# A minibinder and the helical face of a prophage protein

The starting design is an 85-residue minibinder that lays three strands, a loop and a helix against a prophage protein from Enterobacterales.

Target: MDKPIPLDLAAYRAGLNSSLFEVIISKAAEENVSGQLADLIAIACDLNEEIRDVLAKAVEKRGVIVHGVER

Starting design: SENEVLKMLSKEEREVVLRFLRGFGLSPDDVEFFYRPKSGYLKFRDKREGIWYWLFVRYAARKYGSLSDEEIAEVAEVIKEKAAQ

Computed backbone of the complex, before any changes:
């Protein structure tokens, strides 16, 4: 069974999301948004970082196998 | 007293937070912290009050790190006034 692995695409998109959160956080701080909105932004950022960490580790394990086979 | 949240901050972040606390008239011993390390989101309040203040500590270090103590106290007063509304 031959399935493409979307894992690196998912990791890449989580990385883009992390960059997006850097901008969102800067804007929220600059505009002094409500504490309620700041809470929500921080929670969303934490969730994305957790997902990104898992994906980065999964890609690393897959990448070691791929690099070892010279793909 | 020992505060585990302050230990998690970079030197620059910790300095800015401590300077803001002085602007609020608070010592670290009087303050409850809530911190999300990945976003850098820090909430704090006087333990005797119900009002939470917040900072994104990386942004705060960059934006306010070069300000004088007097200027930080002025920003702290604005933050306090907004939170009281």
């Amino acid at each position: 069974m031959d399935k493409p692995i979307p894992l690196d695409l998912a990791a890449y998109r989580a990385g883009l999301n992390s960059s997006l959160f850097e901008v969102i956080i800067s804007k929220a701080a600059e505009e002094n948004v409500s504490g309620q909105l700041a809470d929500l932004i921080a929670i969303a950022c934490d969730l994305n970082e957790e997902i990104r960490d898992v994906l980065a580790k999964a890609v690393e394990k897959r990448g070691v196998i791929v690099h070892g086979v010279e793909r | 007293s020992e505060n585990e949240v302050l230990k998690m901050l970079s030197k620059e972040e910790r300095e800015v937070v401590l300077r803001f606390l002085r602007g609020f008239g608070l010592s670290p011993d009087d303050v409850e912290f809530f911190y999300r390390p990945k976003s850098g989101y820090l909430k704090f309040r006087d333990k005797r009050e119900g009002i939470w203040y917040w900072l994104f500590v990386r942004y705060a270090a960059r934006k306010y790190g070069s300000l004088s103590d007097e200027e930080i106290a002025e920003v702290a007063e604005v933050i306090k006034e907004k939170a009281a509304q």

The binder's Tyr41, Trp54, Phe56 and Tyr59 cover an alanine-rich patch comprising the target's Ile25, Ala29, Gly35, Ala38 and Ala42. Around it, the binder's Arg36, Lys38, Lys43 and Arg58 form salt bridges with acidic target residues.

All structures and outcomes here come from computation, not measurement. Each variant makes substitutions in the parent, the best binder design so far.

## The central sheet and adjoining loop

Problem: A variant has alanine in place of Ser39 and proline in place of Trp54. Ser39 touches target Ala42, Cys45 and Asp46, while Trp54 spreads over target Ala29, Asn32, Val33, Gly35 and Ala38. How does it fare?

Solution: Computed binding goes up, and this becomes the parent. Ala39 keeps serine's contacts, including a backbone hydrogen bond to target Asp46. Pro54 touches only target Gly35, while the binder's Val78 now reaches target Asn32. Losing the bulky ring may let the binder settle differently, though neither substitution is tested alone.

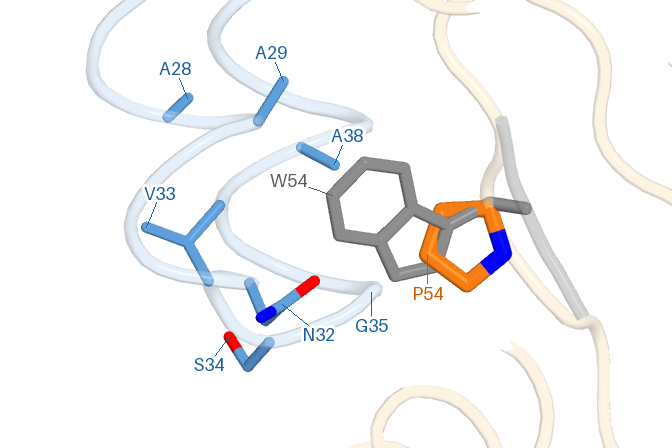
Proline (orange) in place of Trp54 (gray), with target Asn32, Gly35 and Ala38 in blue. These views use one predicted model apiece and draw its polar contacts as dashes; the description keeps to bonds found in a majority of the models.

Problem: Phe56 rests on target Ile25, Ala29 and Ala38, and Lys82 on target Asn32. What follows from aspartate in place of Phe56 and leucine in place of Lys82?

Solution: Computed binding goes down sharply, and no reliable complex is predicted. Burying a charge against nonpolar residues is the likelier cause.

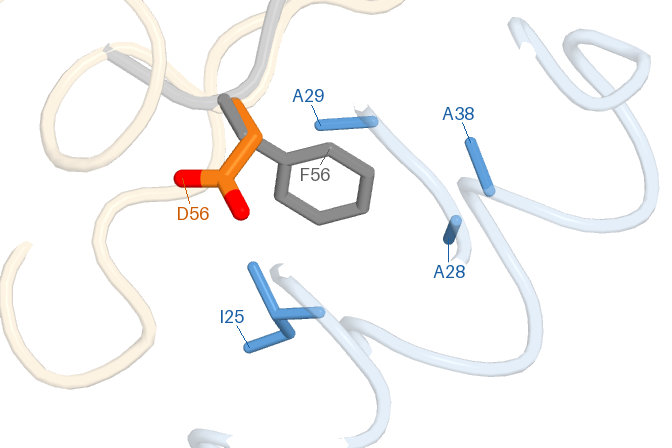
Aspartate in place of Phe56, overlaid on the parent's pose near target Ile25, Ala29 and Ala38.

Problem: Arg36 lies on target Ala42 and pairs with Asp46; Lys38 lies on target Glu49 and pairs with Asp53. What about proline in place of Arg36 and threonine in place of Lys38?

Solution: Computed binding drops steeply, leaving the binder's placement uncertain. Removing two salt-bridging side chains probably matters, and proline may also distort the strand.

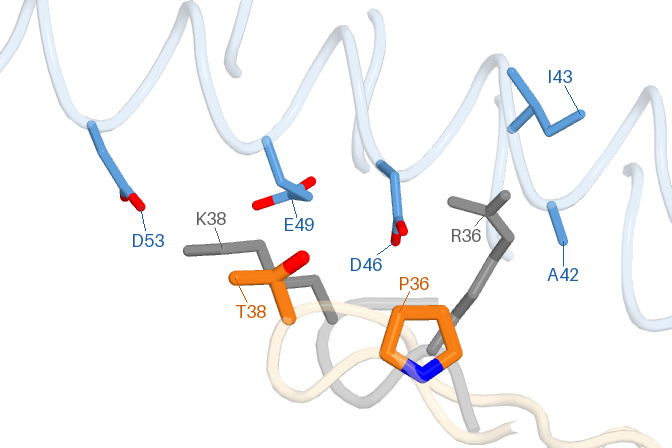
Proline in place of Arg36 and threonine in place of Lys38, overlaid near target Asp46 and Asp53.

Problem: Consider serine in place of Ala39, threonine in place of Trp52 and tryptophan in place of Phe56. Ala39 sits on target Ala42 and Cys45, Trp52 has no steady target contact, and Phe56 covers the nonpolar patch. What happens?

Solution: Computed binding goes far down, with no trustworthy pose. Contacts do not explain this, though Trp52 might support the binder's own fold.

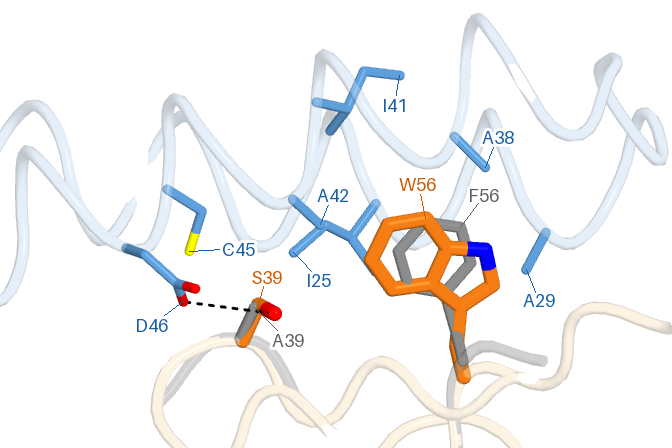
Tryptophan in place of Phe56 and serine in place of Ala39, with target Ile25, Ala38 and Cys45.

Problem: Another variant has methionine in place of Leu9, tryptophan in place of Phe56, histidine in place of Tyr59 and lysine in place of Val78. Leu9 lacks steady target contact; Phe56 covers the patch, Tyr59 touches target Ser26 and Ala29, and Val78 meets target Asn32. Which way does it go?

Solution: Computed binding goes up, and all four substitutions carry forward. Trp56 keeps target Ile25, Ala29 and Ala38 and adds Ala28, Ile41 and Ala42. His59 retains tyrosine's contacts, and Lys78 makes a backbone hydrogen bond with target Asn32. The larger ring plausibly fills space above the small alanines, although its contribution is not isolated.

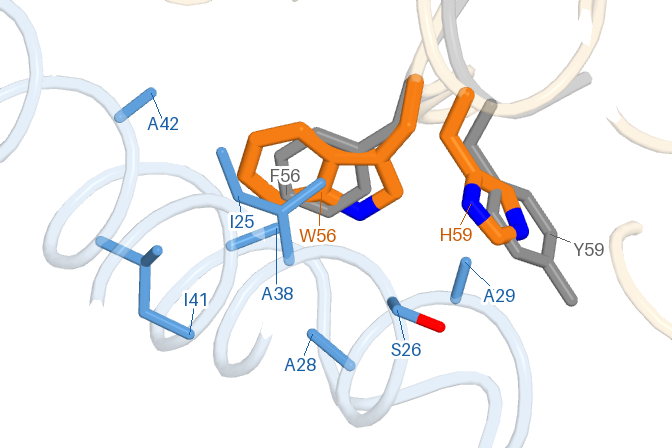
Tryptophan in place of Phe56 and histidine in place of Tyr59, with target Ile25, Ala29 and Ile41.

## The acidic border and flanking helices

Problem: Arg36 and Ala39 engage target Asp46, while Tyr41 and Lys43 engage target Asp39. What comes of leucine in place of both Arg36 and Ala39, isoleucine in place of Tyr41 and arginine in place of Lys43?

Solution: Computed binding falls heavily, and the complex cannot be modelled confidently. Leucine cannot replace arginine's salt bridge and may crowd the loop at binder position 39.

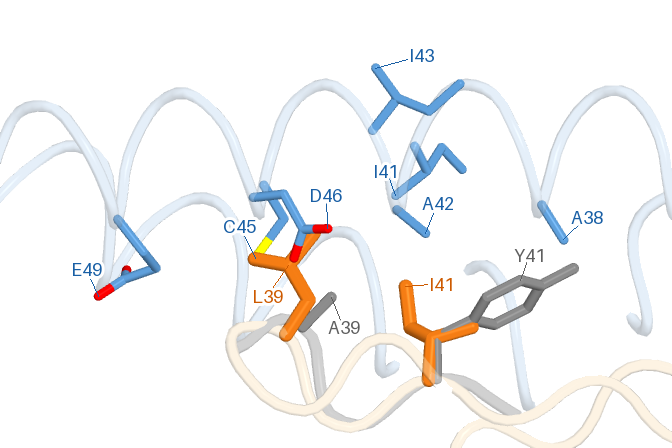
Leucine in place of Ala39 and isoleucine in place of Tyr41, overlaid near target Ala42, Cys45 and Asp46.

Problem: Arg36 pairs with target Asp46, Pro54 grazes target Gly35 and Ala38, and Lys82 touches target Asn32 and Val33. How do glycine in place of Arg36, valine in place of Pro54 and tyrosine in place of Lys82 fare?

Solution: They send computed binding far down, without a dependable pose. Glycine forfeits the salt bridge and may loosen the strand.

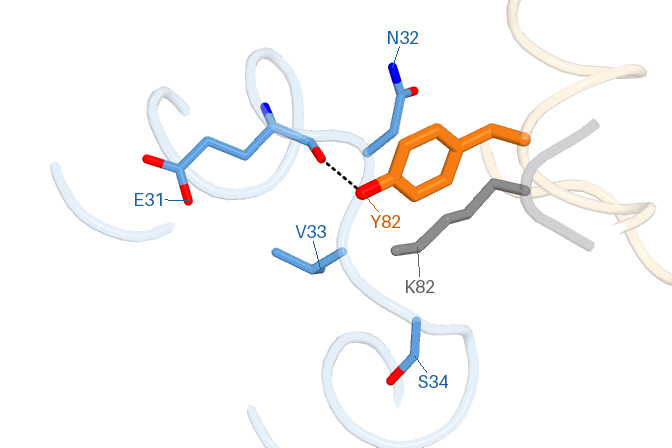
Tyrosine in place of Lys82, beside target Asn32 and Val33.

Problem: Take asparagine in place of Arg36, glutamate in place of Tyr41, arginine in place of His59 and glycine in place of Lys63. The old residues meet target Asp46, Asp39, Ala29 and Glu30, respectively. What results?

Solution: Computed binding goes down markedly, and no clear arrangement emerges. Giving up two salt bridges while adding a carboxylate probably suits this acidic surface poorly.

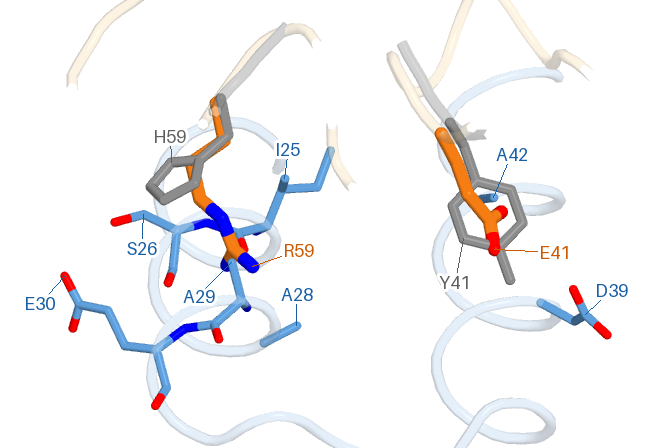
Arginine in place of His59 and glutamate in place of Tyr41, overlaid near target Glu30 and Asp39.

Problem: His59 touches target Ser26 and Ala29, while Leu67 and Val75 make no steady target contact. What about tyrosine in place of His59, serine in place of Leu67 and alanine in place of Val75?

Solution: Computed binding goes up, making this the parent. Tyr59 keeps the packing and adds a hydrogen bond to target Glu30, while the binder's Lys78 loses its bond to target Asn32. Tyrosine's longer reach may help, but the other substitutions could act through the fold.

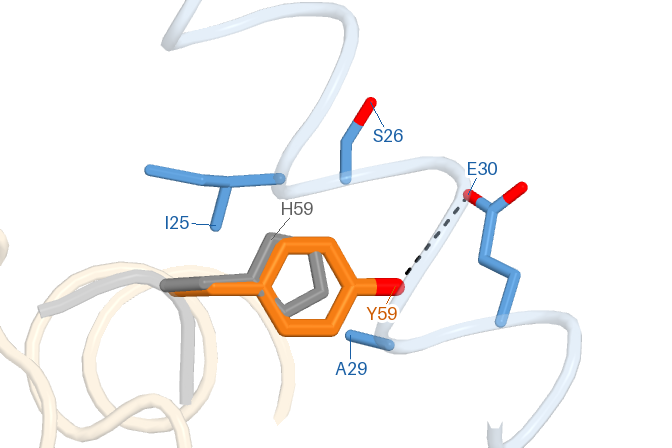
Tyrosine in place of His59, with target Ser26, Ala29 and Glu30.

## The second strand and its surroundings

Problem: A variant has asparagine in place of Tyr41, lysine in place of Arg58 and tyrosine in place of both Lys78 and Lys82. Tyr41 covers target Ala38, Asp39 and Ala42, Arg58 now lacks a steady partner, and both lysines lie by target Asn32. How does it compare?

Solution: Computed binding is far lower, with the pose unresolved. Small, polar asparagine may cover the alanines poorly, though the other substitutions could share the blame.

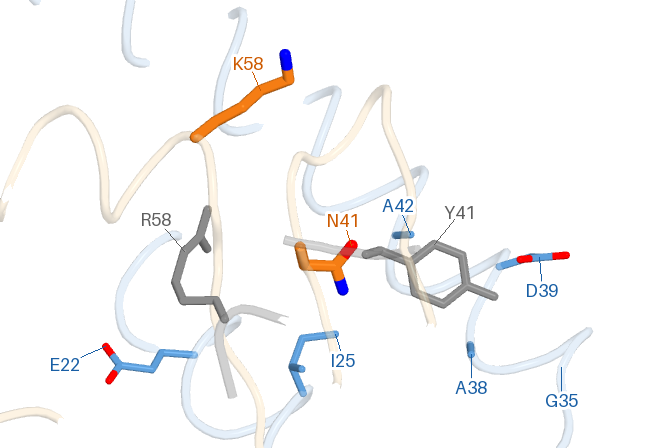
Asparagine in place of Tyr41 and lysine in place of Arg58, with target Glu22, Ala38 and Asp39.

Problem: Tyr41 also hydrogen-bonds to target Asp39, whereas Phe44 has no steady target contact. What follows from leucine in place of Tyr41 and isoleucine in place of Phe44?

Solution: Computed binding holds about level, and the parent stays. Leu41 loses target Asp39 but still covers Ala38 and Ala42, suggesting that nonpolar packing matters more here than the hydrogen bond.

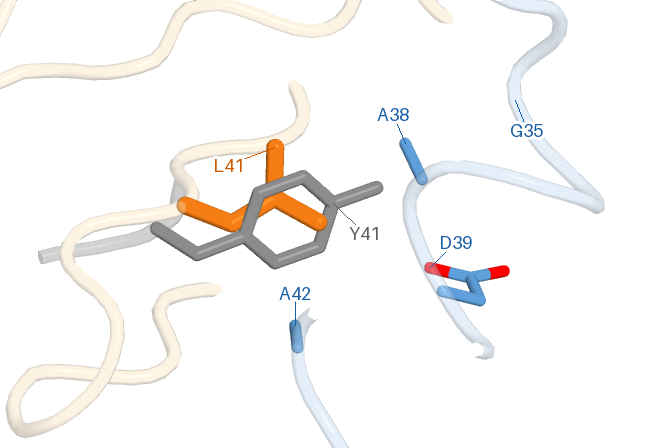
Leucine in place of Tyr41, with target Ala38, Asp39 and Ala42.

Problem: Arg36, Tyr41 and Tyr59 bond to target Asp46, Asp39 and Glu30, respectively. What happens with asparagine in place of Arg36, glutamine in place of Tyr41 and leucine in place of Tyr59?

Solution: Computed binding goes down a long way, and the docking is uncertain. Losing a salt bridge and two aromatic rings together is a plausible cause.

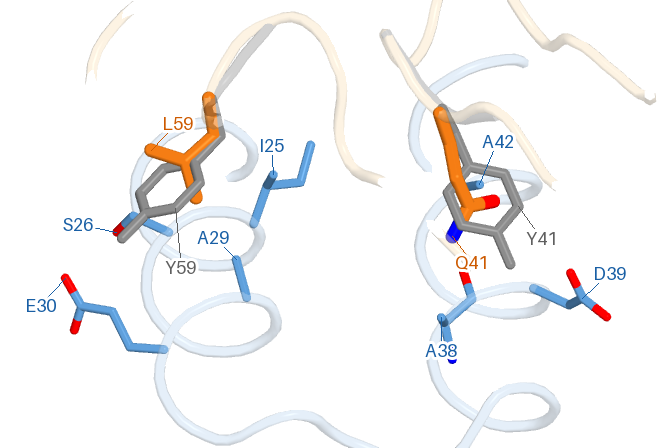
Leucine in place of Tyr59 and glutamine in place of Tyr41, overlaid near target Glu30 and Asp39.

Problem: Consider threonine in place of Ala39, leucine in place of Tyr41, phenylalanine in place of Trp56 and arginine in place of Lys82. The first three old residues surround target Ala42, and Lys82 touches target Asn32. What is the effect?

Solution: Computed binding goes down sharply. Phe56 misses target Ala28, Ile41 and Ala42, Thr39 lacks the backbone hydrogen bond to target Asp46, and the binder's Arg36 loses packing. Leu41 gives up target Asp39, while Arg82 bonds to the backbone of target Asn32. The smaller ring and branched threonine are the likeliest causes.

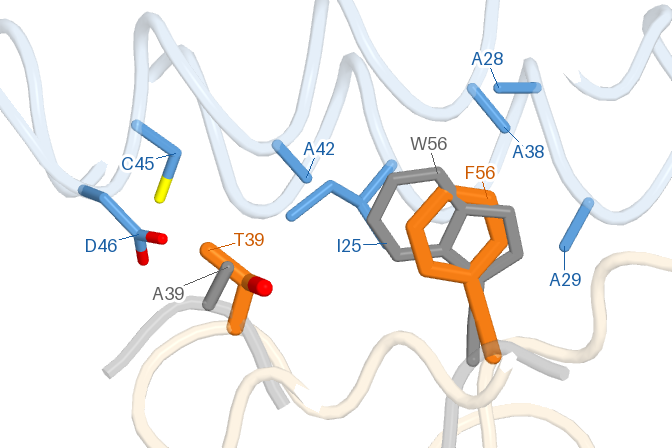
Phenylalanine in place of Trp56 and threonine in place of Ala39, with target Ala28, Ala42 and Asp46.

Problem: Tyr41 bonds to target Asp39, and Lys82 leans on target Asn32. How do phenylalanine in place of Tyr41 and arginine in place of Lys82 compare?

Solution: Computed binding is essentially unchanged, so the parent remains. Phe41 keeps target Ala38 and Ala42, while Arg82 bonds to the backbone of target Asn32 and touches Ser34. Tyrosine's hydroxyl seems dispensable, unless arginine offsets its loss.

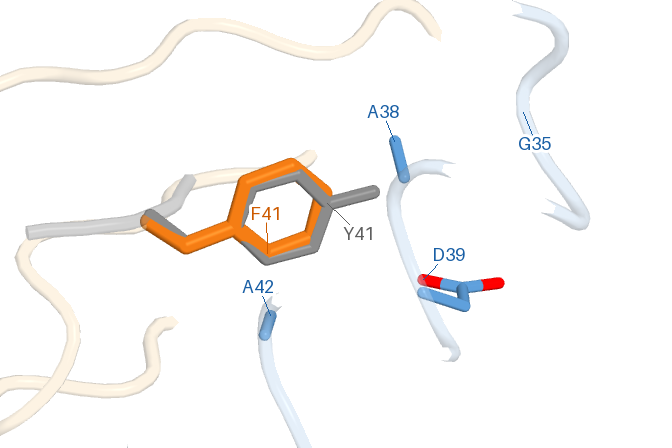
Phenylalanine in place of Tyr41, with target Ala38, Asp39 and Ala42.

Problem: Tyr41 lies over target Ala38 and Ala42, and Lys78 just brushes target Asn32. What about lysine in place of Tyr41 and isoleucine in place of Lys78?

Solution: Computed binding plunges, with no convincing pose. Despite nearby target Asp39, a charged side chain may be a poor cover for the alanines; isoleucine could also contribute.

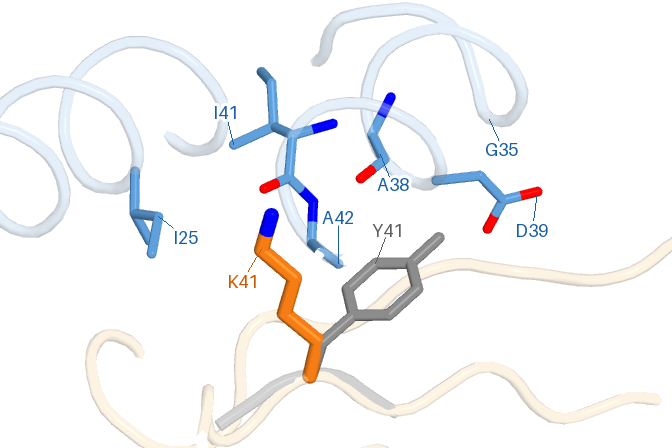
Lysine in place of Tyr41, overlaid near target Ala38, Asp39 and Ala42.

## The salt bridges along the edge

Problem: Lys38 pairs with target Asp53, and Tyr41 bonds to target Asp39. What comes of arginine in place of Lys38 and histidine in place of Tyr41?

Solution: Computed binding goes far down. Arg38 lies against target Asp46, Glu49 and Glu50 without bridging to Asp53. His41 keeps only the target alanines, and the binder's Trp56 loses target Ala28. The placement of the charge may matter as much as its sign.

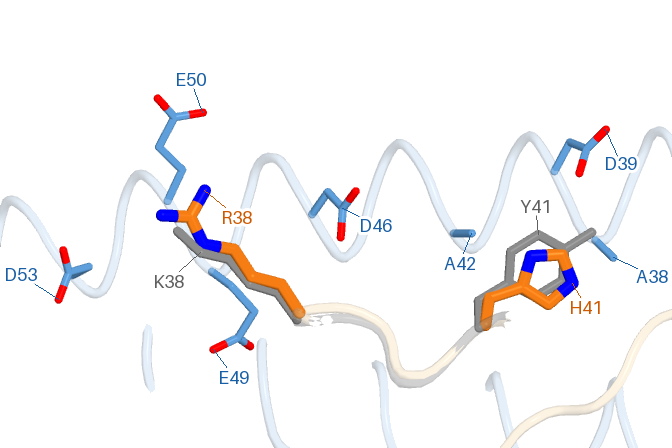
Arginine in place of Lys38 and histidine in place of Tyr41, with target Asp39, Glu49 and Asp53.

Problem: Take asparagine in place of Lys38, tryptophan in place of Tyr41, arginine in place of Tyr59 and leucine in place of Lys78. The first three old residues bond to target Asp53, Asp39 and Glu30, and Lys78 grazes target Asn32. What results?

Solution: A large fall in computed binding follows, without a reliable complex. The lost salt bridge and altered aromatic packing may both contribute.

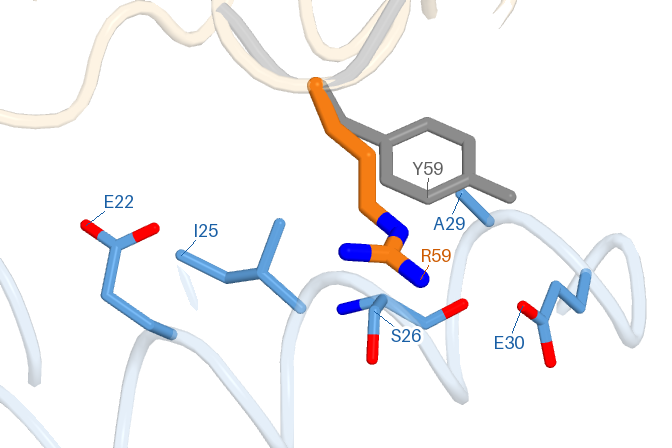
Arginine in place of Tyr59, overlaid near target Ser26, Ala29 and Glu30.

Problem: Arg36 and Lys43 pair with target Asp46 and Asp39. How does histidine in place of each fare?

Solution: Computed binding goes down steeply, leaving the pose in doubt. Histidine is shorter and mostly uncharged at neutral pH, so it probably sustains neither salt bridge.

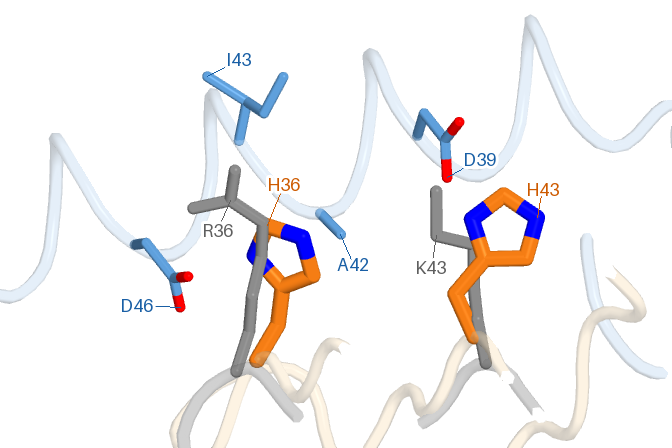
Histidine in place of Arg36 and Lys43, with target Asp39 and Asp46.

## The whole interface

The best design is the parent formed by restoring Tyr59, and its computed binding is far above the start's. It carries Met9, Ala39, Pro54, Trp56, Ser67, Ala75 and Lys78, and its interface is confidently predicted.

Final design: SENEVLKMMSKEEREVVLRFLRGFGLSPDDVEFFYRPKAGYLKFRDKREGIWYPLWVRYAARKYGSSSDEEIAEAAEKIKEKAAQ

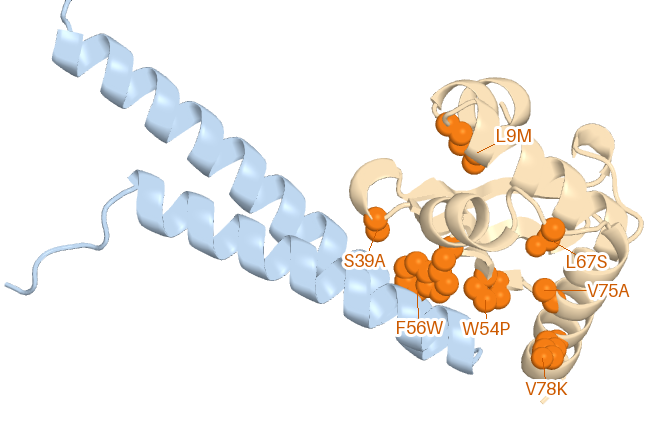
The final complex, with the target pale blue, the binder pale orange and side chains that differ from the start as orange spheres.

The predictions favor a binder that covers the target's alanine-rich patch and meets its acidic border with positive charges. In the centre, that means a broad tryptophan at binder position 56, tyrosine at 59 reaching target Glu30, and tyrosine, phenylalanine or leucine at 41. Along the border, the binder's Arg36, Lys38 and Lys43 pair with target Asp46, Asp53 and Asp39, while a small residue at binder position 39 preserves the backbone hydrogen bond. Lysine or arginine at 82 meets target Asn32.

The predictions disfavor replacing those salt-bridging residues, shrinking or charging position 56, putting leucine or threonine at 39, and putting strongly polar or charged side chains at 41. Because every variant combines substitutions, each of these preferences remains an inference.